Q: The target is bacterial holo-[acyl-carrier-protein] synthase.

Target sequence: MIISAGVDLVEVERIQQALEDSRIGRRFRERVFTEKEILYCEKKRRGKYESYAGRFAAKEAVMKALGRGWGSKVRWLDIEVGRARSGKPEIVLHDKTAQLAEQLGIRRWALSITHTKEHGLAYVIAEGGKF

Starting binder: LGGGPPVEYSPIDRDSIRFYIAVQFGTPPEDVEAFLDYVAREGVPAEELKDLLKDDAAREPFRRYLERVIAMLQ

In silico complex, binder last:
């Protein structure tokens, strides 16, 4: 059953500017992206900022699908883009955001991420319920 | 918008709003800080600001408001 969907588009340049800003870059990286996400993105020989942009877009897309933005029940770090055995990106929810999704009847997520030099885009479908 | 006593944003709310505005609108970090200080002083609750930022229909009106406030603060 499809419960909801979310989509978001993010400019890669804005992600790069935020990450490289001397005043906020460390906080942006560490408070938005999980350690696993940072390790994945920083290992890339090319397309580092594109990978970050796709992950930011995925977090935003999930928030839209939940009908709630970041706050006490939905946190940036609670929404992780992990990797399935196939190597495909997948949504992994943690802590309070996972609890909210469960309360809404969401059992799993479908995720698609793509990016170019200019944009990261993510689309998610929240699936759950038998009905 | 606002009109009540000044509010304070939690560190989590302030960071989240800051990062969202910087990424989605491309606003320089110093302008984002000035904007947040202004709207907090005007008594705009964090929840109201977050609701506006999440509303796709409010995106362009919010952009115009953001730009007007930043211009005013200069």
């Amino acid at each position: 059953m499809i419960i909801s969907a979310g989509v978001d588009l993010v400019e890669v340049e804005r992600i790069q500017q935020a990450l490289e800003d001397s005043r906020i870059g460390r906080r942006f990286r560490e408070r938005v992206f999980t350690e696993k996400e940072i390790l994945y993105c920083e290992k890339k020989r090319r397309g580092k900022y594109e990978s970050y942009a796709g992950r930011f877009a995925a977090k935003e897309a999930v928030m839209k699908a939940l009908g709630r933005g970041w706050g006490s029940k939905v946190r940036w770090l609670d929404i992780e883009v992990g990797r399935a055995r196939s190597g495909k990106p997948e949504i992994v929810l943690h802590d309070k955001t996972a609890q909210l999704a469960e309360q809404l009847g969401i059992r799993r997520w479908a995720l698609s991420i793509t990016h170019t030099k200019e944009h990261g885009l993510a689309y998610v479908i929240a699936e759950g319920g038998k009905f | 918008l606002g009109g009540g006593p000044p509010v304070e944003y939690s560190p989590i709310d302030r960071d989240s709003i800051r990062f969202y505005i910087a990424v989605q609108f491309g606003t320089p970090p110093e302008d984002v800080e000035a904007f947040l200080d202004y709207v907090a002083r005007e008594g705009v609750p964090a929840e109201e600001l977050k609701d506006l930022l999440k509303d796709d229909a409010a995106r362009e009106p919010f952009r115009r408001y953001l730009e007007r406030v930043i211009a005013m603060l200069q």

All structures and binding outcomes here are computed predictions, not measurements. How does F19Q, in the binder's first helix, fare?

A: It underperforms the start in silico. Binder F19 rests against target R27, F28 and V32, whereas the glutamine variant has no reliable predicted pose. A polar amide probably cannot replace the ring on this largely hydrophobic patch.

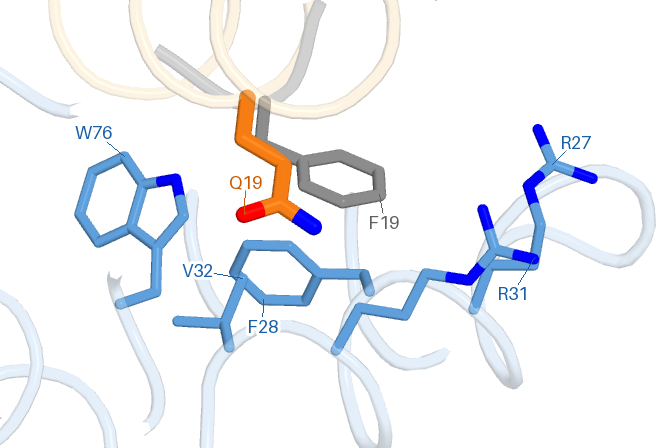
F19Q is overlaid on the earlier pose, with the old side chain gray, the new one orange, and target residues including R27, F28 and V32 blue. In every panel, a dashed line is a polar contact in that particular model; the discussion ignores those that don't recur across predictions.

Q: What about D15L, in the same helix?

A: It comes out behind the start in the prediction. Binder D15 forms salt bridges with target R27 and R31. Leucine has no charge to offer them, which may be why this variant's placement is uncertain.

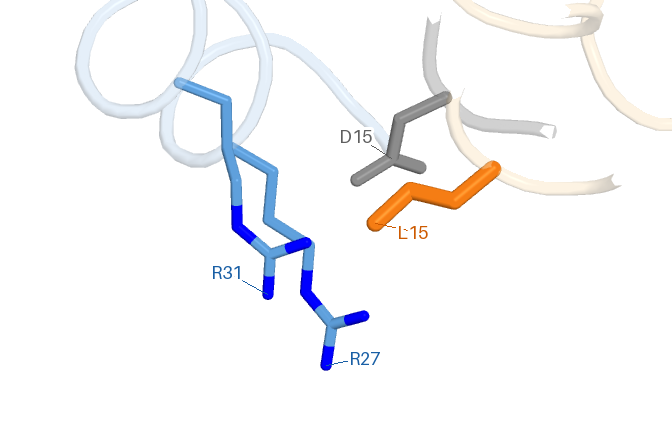
D15L is shown with target R27 and R31.

Q: And V23H, further along that helix?

A: It is expected to reduce affinity. Binder V23 nestles against target I15, F28 and F56, and its backbone hydrogen-bonds to target R14. Histidine gives no dependable pose and may be too bulky or polar for the pocket.

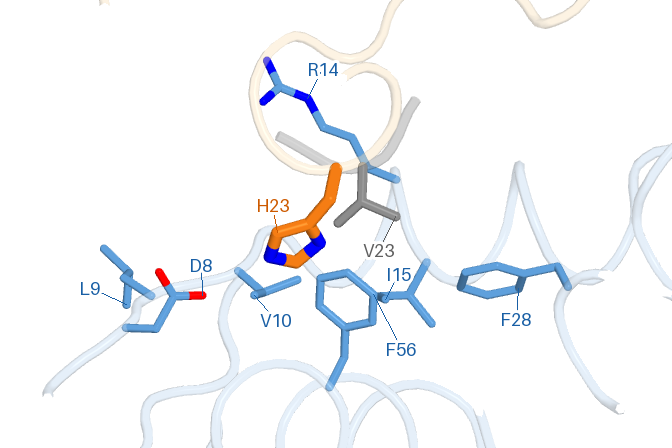
V23H is overlaid on the earlier pose near target R14, I15, F28 and F56.

Q: What does E33W do in the second helix?

A: It is inferior to the start by the score. Binder E33 only grazes target R23, yet tryptophan leaves the binding arrangement in doubt. So slight a contact does not explain the loss.

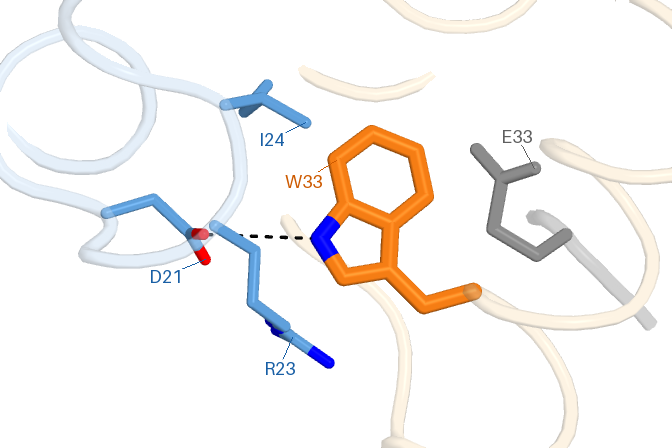
E33W is shown with target D21, R23 and I24.

Q: How does D15N compare, back in the first helix?

A: It underperforms in silico, so the start remains the best design so far. Asparagine resembles aspartate in shape but cannot form its salt bridges to target R27 and R31, and no convincing pose emerges. This suggests that the charge itself matters.

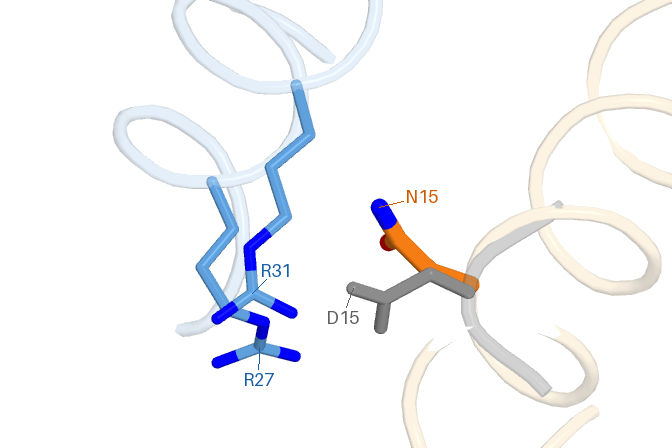
D15N is overlaid on the earlier pose beside target R27 and R31.

Q: What happens with K54L, in the third helix?

A: It outperforms the start in silico and is carried forward. Binder K54 lies against target G69; leucine keeps that contact and adds target W70. A branched hydrocarbon plausibly suits this aromatic neighbor better than a charged side chain does.

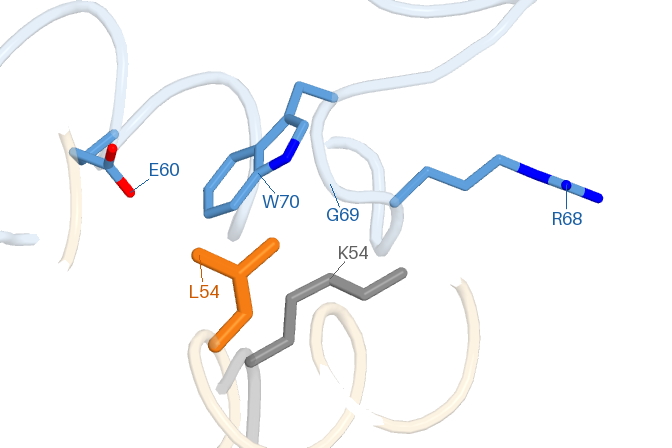
K54L is shown with target E60, R68, G69 and W70.

Q: With K54L in place, what does V23I do?

A: It is about level with the best design so far and is not kept. Isoleucine touches target I15, F28 and F56, as valine does, and also engages target R14. Elsewhere, binder P29 loses target D21. The pocket appears to tolerate the extra carbon.

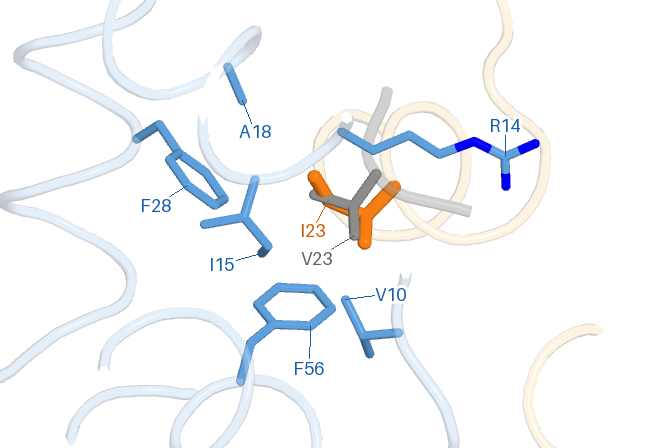
V23I is shown with target R14, I15, F28 and F56.

Q: And E47D, in the third helix?

A: The prediction hardly moves, so the binder keeps E47. Neither acid makes a lasting contact with the target, which probably explains why shortening the side chain matters little.

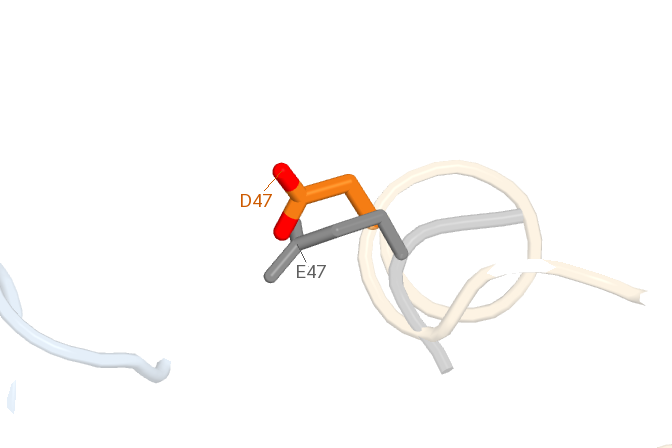
E47D is shown with no target residue near enough to draw.

Q: What about L54A?

A: It comes out behind in the prediction. Binder L54 covers target G69 and W70, while alanine merely brushes G69. Binder S16 gains a hydrogen bond to target W70, but binder P29 loses target D21 and I24. Alanine seems too short to supply leucine's packing.

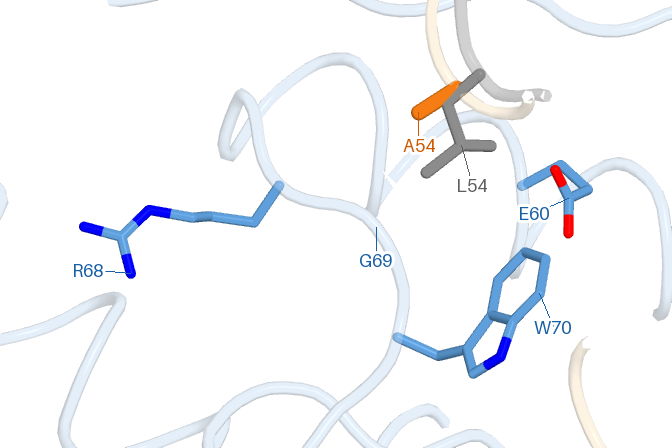
L54A is shown with target E60, R68, G69 and W70.

Q: How does E30Q fare, in the second helix?

A: Predicted affinity is essentially unchanged, and the edit is set aside. Binder E30 forms a salt bridge with target R23, which glutamine only skims. That bridge apparently contributes little, as is common for ion pairs exposed to water.

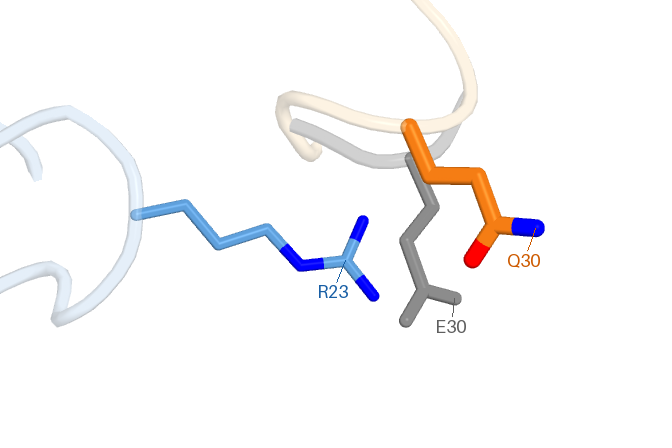
E30Q is shown with target R23.

Q: What does D15L do now that the binder carries L54?

A: It is inferior by the score here too. Leucine leans on target R27 and R31 but gives up aspartate's salt bridge to R31. Other contacts shift, with binder S16 leaving target W76 and binder Y20 gaining a hydrogen bond to target E60. Still, packing seems a poor substitute for charge beside these arginines.

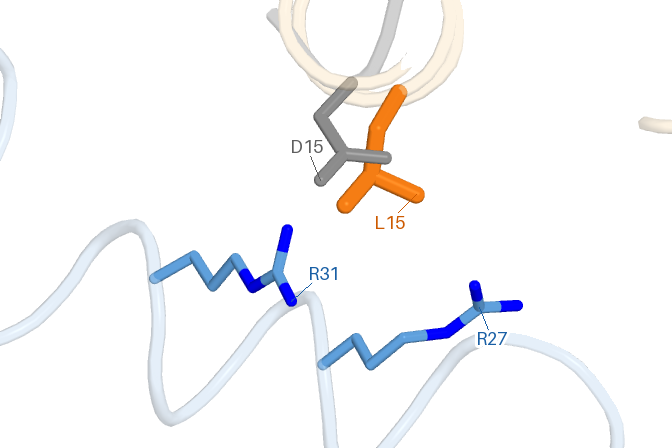
D15L is shown beside target R27 and R31.

Q: And Y20R, in the first helix?

A: It outperforms the best design so far by a wide margin in silico and joins K54L. Binder Y20 lies against target E60 and W70; arginine lies against target E60 and W76 and forms a salt bridge with E60. That charge pairing is a likely reason, though the surroundings also rearrange. Binder F19 reaches target W76, binder D51 hydrogen-bonds to target S72, and binder L54 trades target W70 for M63.

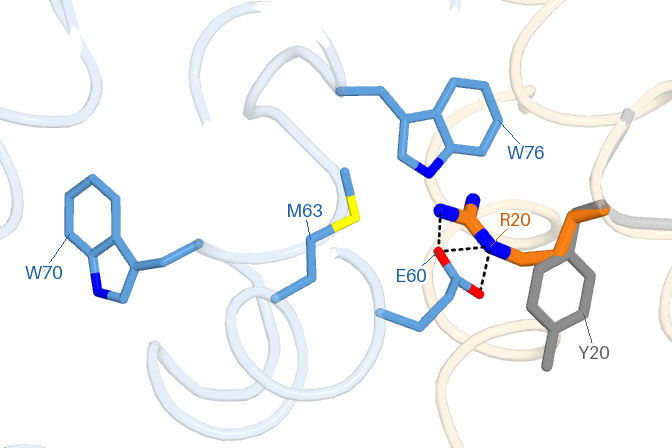
Y20R is shown with target E60, M63, W70 and W76.

Q: How does V23I do on top of Y20R+K54L?

A: It roughly ties in the prediction, so valine stays. Isoleucine retains valine's contacts and adds packing against target V10 and R14, while binder P29 loses target I24. Extra contact at one position need not improve the whole design.

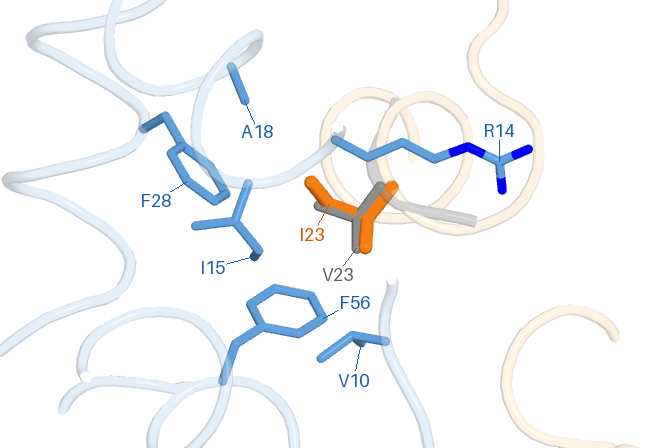
V23I is shown with target V10, R14, I15, F28 and F56.

Q: And V23A?

A: Alanine is expected to reduce affinity. It still touches target F56 but loses target I15 and F28, along with the backbone hydrogen bond to target R14. It probably leaves underfilled a pocket that valine and isoleucine both fit.

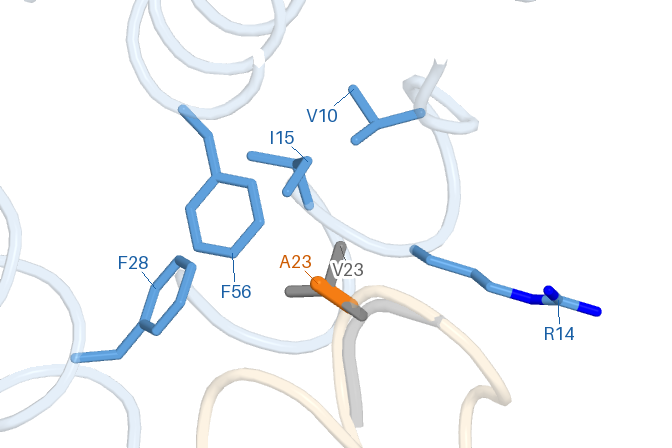
V23A is shown with target V10, R14, I15, F28 and F56.

Q: What is the result of F19D?

A: It comes out far behind in the prediction. In the best design so far, binder F19 sits among target I24, R27, F28, V32 and W76; with aspartate, the binder cannot be placed with confidence. Together with F19Q, this suggests the site needs hydrophobic bulk, despite the arginine nearby.

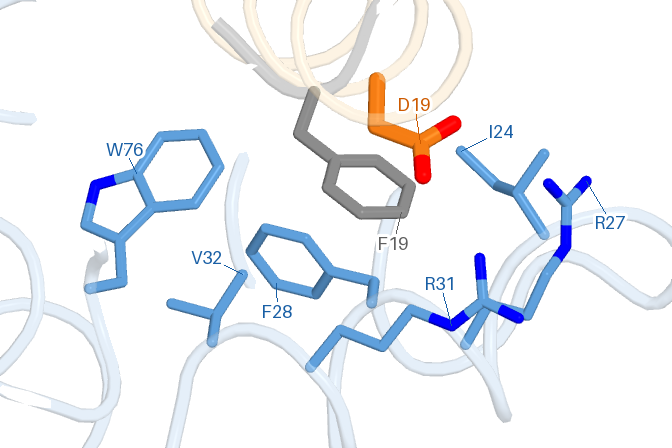
F19D is overlaid on the earlier pose among target I24, R27, F28, V32 and W76.

Q: What about R18E, next door in the first helix?

A: It underperforms severely in silico. Binder R18 sits close to the similarly charged target R27, so an acid might seem suitable, yet glutamate yields no trustworthy pose. The contacts do not account for this.

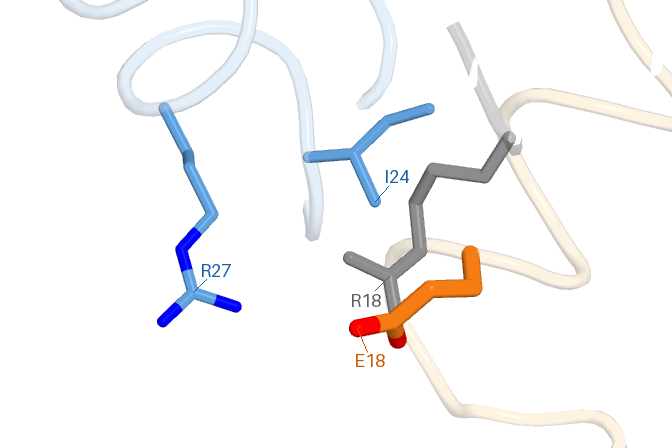
R18E is shown with target I24 and R27.

Q: And R18L?

A: It is expected to enhance affinity and is kept. Leucine removes the like-charge pairing with target R27 and settles against target I24. Since glutamate also removes the positive charge and fares badly, the benefit more likely involves hydrophobic packing than charge relief alone.

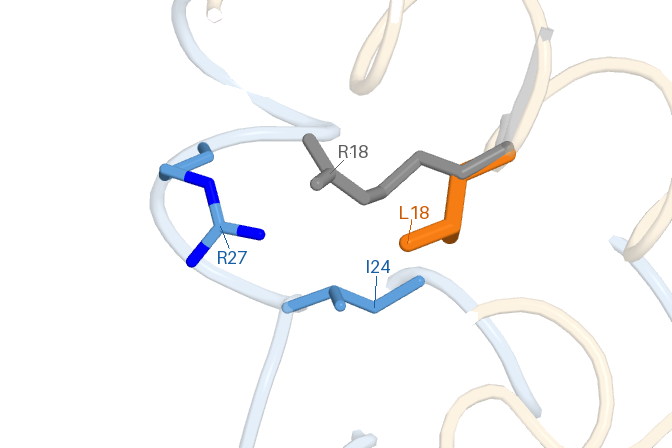
R18L is shown with target I24 and R27.

Q: Which design is best overall?

A: R18L+Y20R+K54L is far superior to the start by the score, and its interface is predicted with confidence.

Its sequence is: LGGGPPVEYSPIDRDSILFRIAVQFGTPPEDVEAFLDYVAREGVPAEELKDLLLDDAAREPFRRYLERVIAMLQ

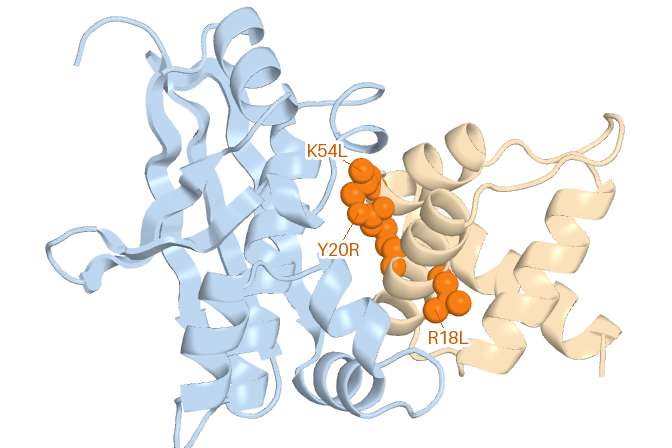
The whole final complex shows the target in pale blue and the binder in pale orange, with R18L+Y20R+K54L as orange spheres.

Q: What does this target want from a binder?

A: The predictions favor a first helix that combines hydrophobic packing with matched charges. The packing comes from binder L18 against target I24, the ring of binder F19 against target I24, R27, F28 and V32, and valine or isoleucine at binder position 23 against target V10, I15, F28 and F56. The charges are binder D15, facing target R27 and R31, and binder R20, facing target E60. In the third helix, they favor leucine at position 54, against target M63, G71 and S72.

The final model also has backbone hydrogen bonds from binder V23 and Q24 to target R14, and salt bridges from binder D55, D56 and R59 to target R68, K64 and D8 respectively, though no variant isolates their value. Binder positions 30 and 47 tolerate the conservative edits tried.

On the binder, the predictions argue against neutralizing D15, placing an acid at 18, making F19 polar, putting histidine at 23 or tryptophan at 33, and shrinking V23 or L54 to alanine.